# Replacing residues in a minibinder against a RimJ/RimL acetyltransferase

The target is a RimJ/RimL family protein N-acetyltransferase from Geodermatophilus saharensis.

Target sequence: MTSLTTDRLLLRPLTEADLPELHRGVWSDPAVTWDGVARTPDQSRDRLRDAVEHWHRHGFGMWAAVRRDTGELCGFGGLQRLEGGDEVEVGYYLSRSCWGSGLGTEIAREALRHGFEDLHLDRVVAVVRPGNDASRRVLAKAGMRFDHQARHYDADVEVWVARPQPCNEGR

Starting binder sequence: SPEEAMRRLVEAANPAALEYSLYYFREEAESMSEEERRESLERIRRLPEEYPDKFSPEQRRILAAFLEEQ

A model of the two together, with the target as the first chain:
Amino acid sequence: MTSLTTDRLLLRPLTEADLPELHRGVWSDPAVTWDGVARTPDQSRDRLRDAVEHWHRHGFGMWAAVRRDTGELCGFGGLQRLEGGDEVEVGYYLSRSCWGSGLGTEIAREALRHGFEDLHLDRVVAVVRPGNDASRRVLAKAGMRFDHQARHYDADVEVWVARPQPCNEGR
Amino acid sequence: SPEEAMRRLVEAANPAALEYSLYYFREEAESMSEEERRESLERIRRLPEEYPDKFSPEQRRILAAFLEEQ
Repeated sequence: MTSLTTDRLLLRPLTEADLPELHRGVWSDPAVTWDGVARTPDQSRDRLRDAVEHWHRHGFGMWAAVRRDTGELCGFGGLQRLEGGDEVEVGYYLSRSCWGSGLGTEIAREALRHGFEDLHLDRVVAVVRPGNDASRRVLAKAGMRFDHQARHYDADVEVWVARPQPCNEGR
Repeated sequence: SPEEAMRRLVEAANPAALEYSLYYFREEAESMSEEERRESLERIRRLPEEYPDKFSPEQRRILAAFLEEQ
């Protein structure tokens, strides 16, 4: 089982015990959800169960993001299969109390490092709704670049991409 | 549930998924009766025979090591 660390976070695999804090801090807060809709407790349980099953099936997934200095569960983020397909996407969702200090960037950078170095992925994508400048800044800081527009999750999105860095070669 | 635990072990796509599923089983087993736990471990022992195409050599080693520690 893989836990990772960043400067300020412990990233550990999600478990169903995380439900109360993730419902309160993430899924019941429309400012934090992907589509601006608060989830019911049953909907939150189903989403967390799906994230746990991703770990069981694939051996990677979304991490609980825990502040190392306080033990606060700030939210979750990491890697998952895009709509259950072959592409791997990076994403993160942080409670509002944890915004504005660069924790999203820490998660995205560590997720990309893990995907390339530990999982040996050829690339990682991210999907961003139009107008989400905060997410674009995080993705750019993590080294991702806009690639194309598409439809995912029943929405028009931007697809951003990162690839492993090749070694420089002499001429 | 015991059935869900077995499904997760069989459906693990790679060694890391199997390791996560065994860790998760160990956590769930703390609330099982001794009879339930013993029965579940015997089912795990038989999984490679019941599903010979589902477990790579590395996954078989992981299962064997886990069972030995129980």

All structures and binding effects here are model predictions, so experiments might show something different.

## Arg7Glu/Asn14Trp

In the binder's first helix, Arg7 forms a salt bridge with target Glu53 and lies near the positive charge of target Arg57. Binder Asn14, in the following loop, hydrogen-bonds to the backbone of target His58. They become glutamate and tryptophan.

This design ranks far lower, so the starting sequence remains the working design. No reliable bound arrangement emerges. The charge reversal could be responsible, or the bulky indole in the loop, but the pair cannot separate them.

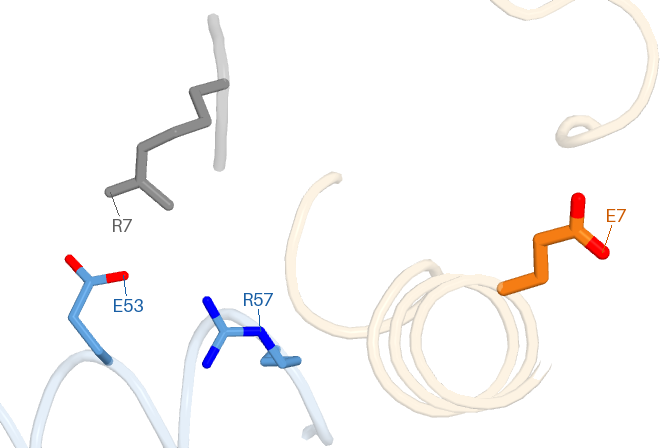
Arg7Glu overlaid on the earlier pose, with the old side chain gray, the new one orange, and target Glu53 and Arg57 blue. Each close-up shows one of several predicted models, with close polar atoms joined by dashes; only those that persist from model to model count as bonds in the text.

## Arg7Tyr/Ser31Arg

Binder Arg7, beside target Glu53 and Arg57, now becomes tyrosine. Ser31, in the binder's second helix and without a lasting target contact, becomes arginine.

The pair ranks higher and becomes the working design. Neither new side chain holds onto the target, but contacts shift elsewhere. Binder Tyr20 gains packing against target Val52, binder Tyr23 meets target Thr15, and binder Tyr24 hydrogen-bonds to target Glu16. Binder Ala13 loses a backbone hydrogen bond to target Arg57, and binder Ala17 eases off target His58. Removing repulsion near Arg57 may let the binder settle differently, although either replacement could supply the gain.

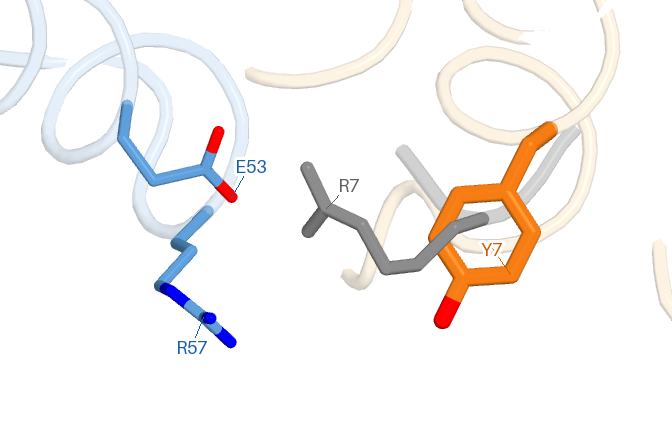
Arg7Tyr with target Glu53 and Arg57.

## Tyr23Gln

Glutamine replaces binder Tyr23, whose ring extends from the second helix to rest against target Met1, Pro13 and Thr15.

The result ranks far lower than the working design and is dropped. The binder can no longer be placed with confidence. A flexible, polar amide probably cannot cover this largely nonpolar patch as a flat ring does.

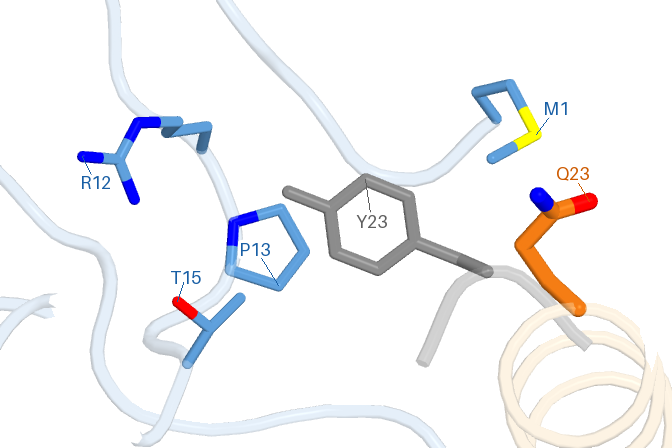
Tyr23Gln with target Met1, Arg12, Pro13 and Thr15.

## Tyr20Asn/Tyr24Thr

Binder Tyr20 nestles among target Pro13, Val52, Trp55 and His56 and hydrogen-bonds to the Leu14 backbone. One turn along, binder Tyr24 lies against target Thr15, Val52 and His56 and bonds to Glu16. Asparagine and threonine take their places.

This design falls far lower in the ranking, with no dependable pose. Both new residues can form hydrogen bonds, but they likely lack the reach and surface to bridge these parts of the target. The tyrosines stay.

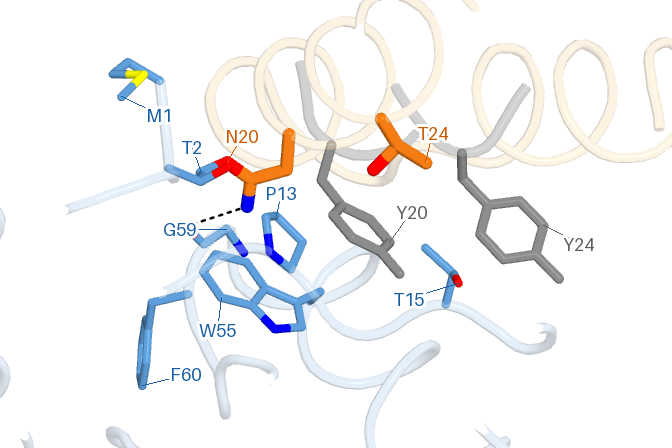
Tyr20Asn/Tyr24Thr with target residues including Pro13, Thr15 and Trp55.

## Tyr7Glu/Leu22Phe

Neither Tyr7 nor the second helix's Leu22 gives the binder a steady target contact. Here they become glutamate and phenylalanine.

The ranking is essentially unchanged, and the working design is kept. The new residues also stay clear of the target, while binder Tyr23 loses its packing with target Met1. Glutamate is tolerated at position 7 in this setting, which points to Asn14Trp as the likelier problem in the first design.

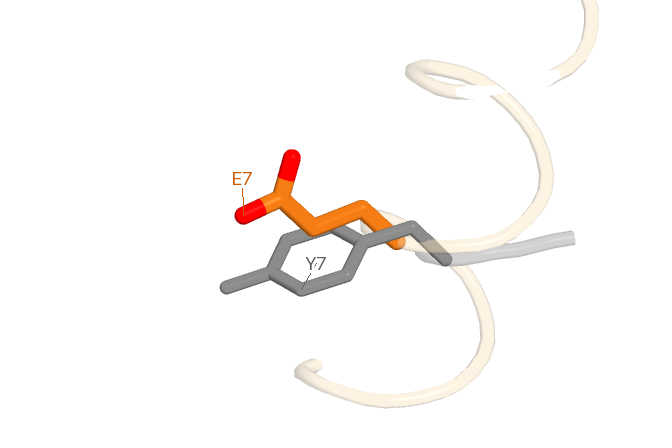
Tyr7Glu, with no target residue near enough to draw.

## Asn14His/Tyr23Trp

Histidine replaces binder Asn14, the partner of the target His58 backbone. Tryptophan replaces binder Tyr23 over target Met1, Pro13 and Thr15.

Together they rank far lower and are set aside. Yet Trp23 keeps the same partners, and His14 retains the hydrogen bond while adding packing against target His58, which binder Ala17 also meets again. Packing is lost between binder Ala16 and target Gly59, and between binder Tyr20 and target Val52. The bond from binder Tyr24 moves to the backbone of target Glu16. Larger rings may nudge the interface out of register, though the contacts do not explain so large a drop.

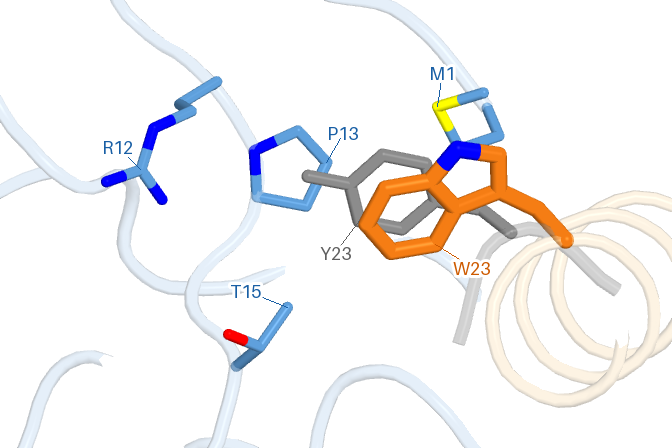
Tyr23Trp with target Met1, Arg12, Pro13 and Thr15.

## Arg8Thr/Tyr23Leu

From the first helix, binder Arg8 forms a salt bridge with target Glu53 and both leans on and hydrogen-bonds to target His56. It becomes threonine, while leucine replaces binder Tyr23 at the target's Met1, Pro13 and Thr15 patch.

The design ranks far lower and is discarded. Its placement on the target is uncertain. Threonine cannot make the salt bridge, and leucine is hydrophobic but has no aromatic face, so either loss could matter.

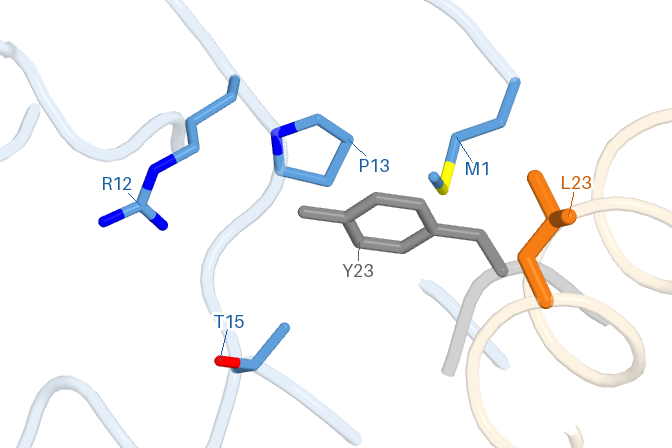
Tyr23Leu with target Met1, Arg12, Pro13 and Thr15.

## Ala17Ser/Tyr20Val

Ala17, early in the binder's second helix, only grazes the target from Trp55 to Gly59. It becomes serine, and valine replaces binder Tyr20 among target Pro13, Leu14, Val52, Trp55 and His56.

This pair ranks lower, leaving the working design in place. Ser17 hydrogen-bonds to the backbones of target His56, Arg57 and Gly59. Val20 touches target Thr2, Trp55 and Gly59, and binder Tyr24 takes over the bond to target Leu14. However, binder Arg8 loses its bond to target His56, and binder Tyr23 leaves target Met1 and Thr15. The added hydrogen bonds apparently do not make up for the missing ring and the rearrangement around it.

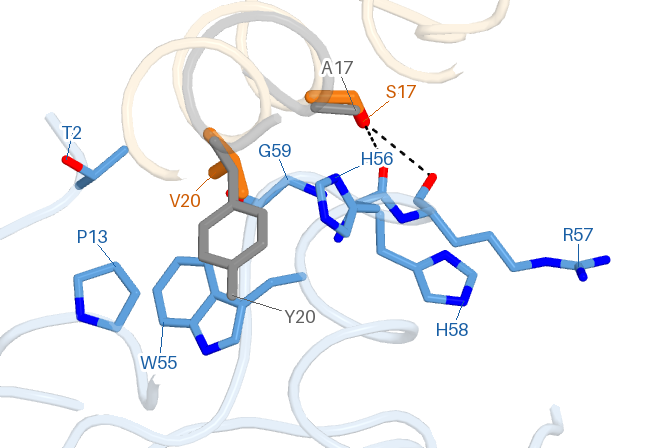
Ala17Ser/Tyr20Val with target Thr2, Pro13 and Trp55 through Gly59.

## Tyr20Trp

Binder Tyr20 now changes alone, to tryptophan. The old side chain combines a bond to the target Leu14 backbone with packing against Pro13, Val52, Trp55 and His56.

Tryptophan ranks far lower and is not kept. It still meets target Pro13 and Trp55, but trades the other partners for Thr2, Gly59 and Trp63. Binder Tyr24 again picks up target Leu14 and Trp55, while binder Arg8 and Glu19 lose their hydrogen bonds to target His56 and Met1, respectively. The site seems to need tyrosine's particular shape or hydroxyl as well as an aromatic surface.

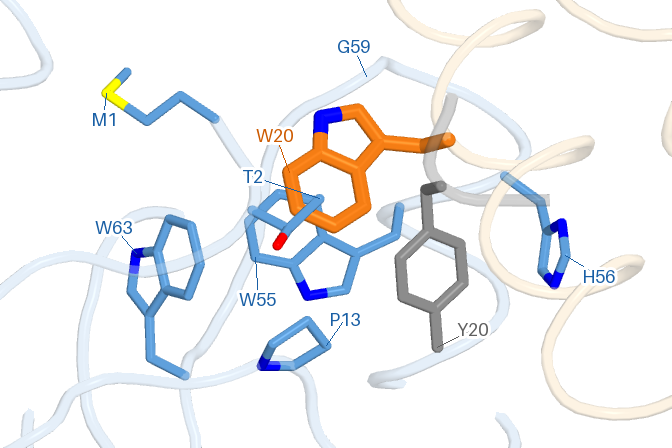
Tyr20Trp with target residues including Thr2, Pro13, Trp55, Gly59 and Trp63.

## Ala16Gly/Tyr51Asn

Ala16, near the start of the binder's second helix, rests against target Gly59. Binder Tyr51 sits in a loop with no persistent target contact. They become glycine and asparagine.

The combination ranks higher and is carried forward as the working design. Gly16 only brushes target Gly59, and Asn51 finds no steady partner. Binder Tyr24 gains packing against target Glu16, while binder Tyr23 loses it with target Met1. Removing a methyl group may let the helix seat more comfortably, but an indirect effect from position 51 is also possible.

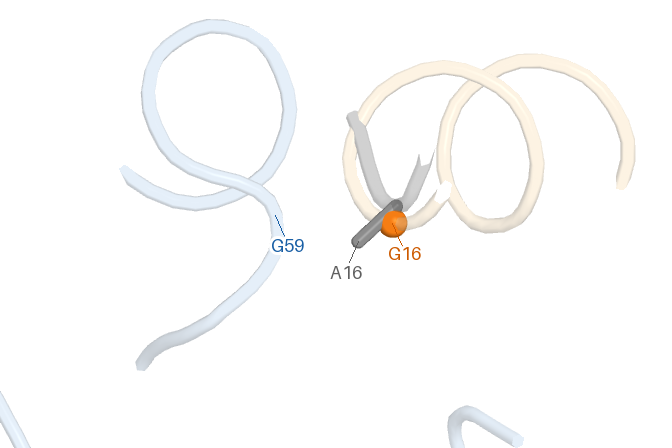
Ala16Gly with target Gly59.

## Arg8Ser/Ala17Thr

Serine replaces binder Arg8, which engages target Glu53 and His56. Threonine replaces binder Ala17, which skims the target from Trp55 to Gly59.

A far lower rank follows, and neither replacement is retained. The prediction settles on no clear pose. Serine lacks arginine's charge and reach, while branched threonine may crowd the target backbone or weaken the binder's helix.

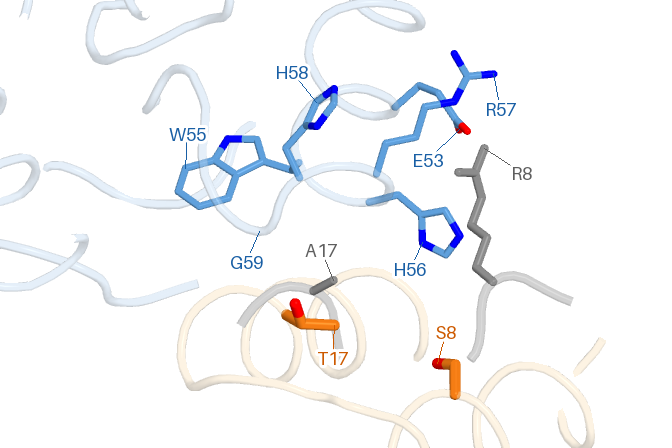
Arg8Ser/Ala17Thr with target Glu53 and Trp55 through Gly59.

## Glu19Leu/Tyr20Gly

In the second helix, binder Glu19 hydrogen-bonds to the backbone of target Met1. Its neighbor Tyr20 bonds to target Leu14 and fills the space among Pro13, Val52, Trp55 and His56. They become leucine and glycine.

Against the working design, this ranks far lower and is dropped. No convincing complex is predicted. Glycine probably leaves the tyrosine's site empty and loosens the helix, and leucine cannot supply glutamate's hydrogen bond.

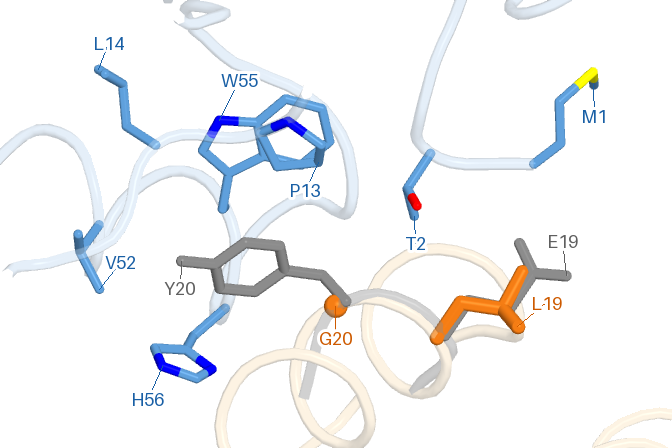
Glu19Leu/Tyr20Gly overlaid on the earlier pose, with target residues including Met1, Leu14, Trp55 and His56.

## Ala17Tyr

Tyrosine replaces binder Ala17, whose methyl group makes only glancing contact with the target stretch from Trp55 to Gly59.

This single replacement ranks far lower, so alanine stays. The binder has no well-defined position on the target. There is probably too little room for a ring where the target helix ends: a light contact need not mean there is a cavity to fill.

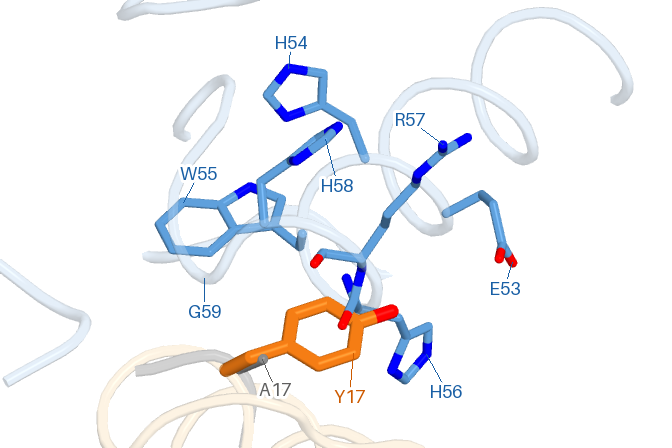
Ala17Tyr overlaid on the earlier pose, with target Glu53 through Gly59.

## Ala17Glu/Tyr20Phe

Binder Ala17, facing that same target stretch, becomes glutamate. Binder Tyr20, which bonds to the target Leu14 backbone and lies against Trp55 and His56, becomes phenylalanine.

The pair ranks far lower, and the working design stands. With no trustworthy pose, the cause is open. Glutamate may force a charge into a tight space near backbone carbonyls, and phenylalanine has no hydroxyl to bond with. This design cannot show what the hydroxyl alone is worth.

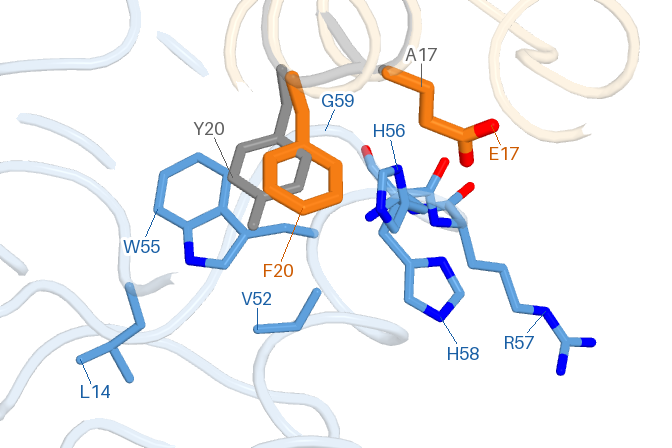
Ala17Glu/Tyr20Phe overlaid on the earlier pose, with target Leu14, Val52 and Trp55 through Gly59.

## Glu28Met

Glu28, farther along the binder's second helix, lies near target Glu16, which is also negatively charged. Methionine takes its place.

The design ranks higher and becomes the working design. Met28 makes no lasting contact with the target, so the gain plausibly comes from removing repulsion beside the glutamate that binder Tyr24 engages. Methionine also suits a helix well.

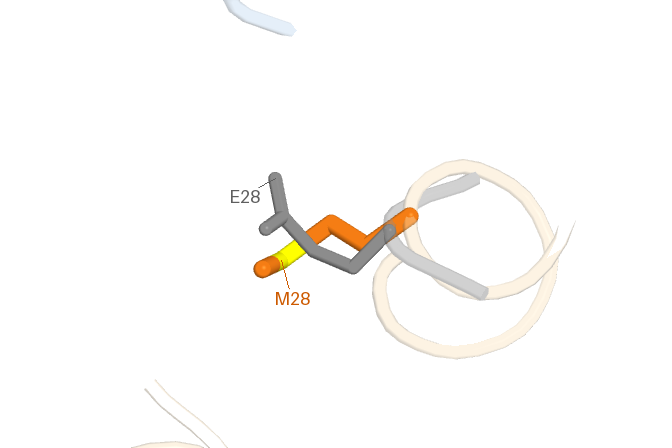
Glu28Met, with no target residue near enough to draw.

## Arg7Tyr/Ala16Gly/Glu28Met/Ser31Arg/Tyr51Asn

The best design overall carries these five replacements. It ranks far higher than the start, and its interface is predicted with confidence.

Final binder sequence: SPEEAMYRLVEAANPGALEYSLYYFREMAERMSEEERRESLERIRRLPEENPDKFSPEQRRILAAFLEEQ

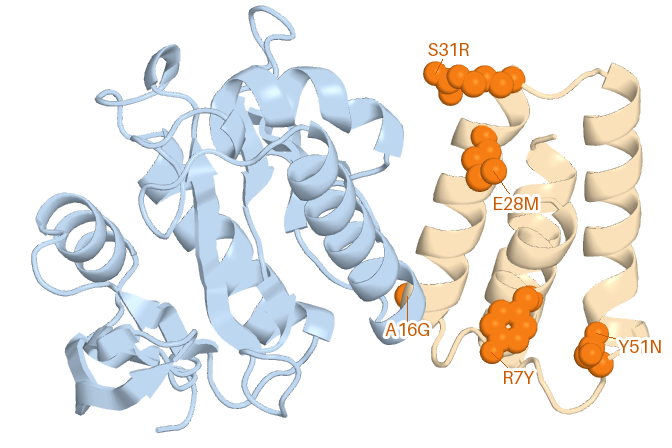
The final complex, with the target pale blue, the binder pale orange and the changed side chains as orange spheres.

## What the predictions favor

The predictions favor three tyrosines on the binder's second helix. Tyr20 fits among target Pro13, Val52, Trp55 and His56 and bonds to the Leu14 backbone. Tyr23 covers target Pro13 and Thr15 and, in the final design, bonds to the Pro13 backbone. Tyr24 spans target Thr15, Glu16, Val52 and His56 and bonds to Glu16. Every design that alters one of them ranks lower, although only positions 20 and 23 are tested alone.

Polar side chains surround this core. Binder Arg8 pairs with target Glu53, while binder Asn14, Glu19 and Ser21 hydrogen-bond to the target's His58 backbone, Met1 backbone and His56, respectively. Keeping them looks prudent, though the evidence comes from paired replacements and Ser21 is never varied.

Binder positions 16 and 17 appear to suit small side chains, and position 28 an uncharged one. The predictions disfavor bulk at position 17, tryptophan or smaller residues in place of the tyrosines, and negative charge near target Glu16. None of the retained replacements adds a firm contact of its own, which suggests that this target is best served by preserving the aromatic core and easing repulsion or crowding around it.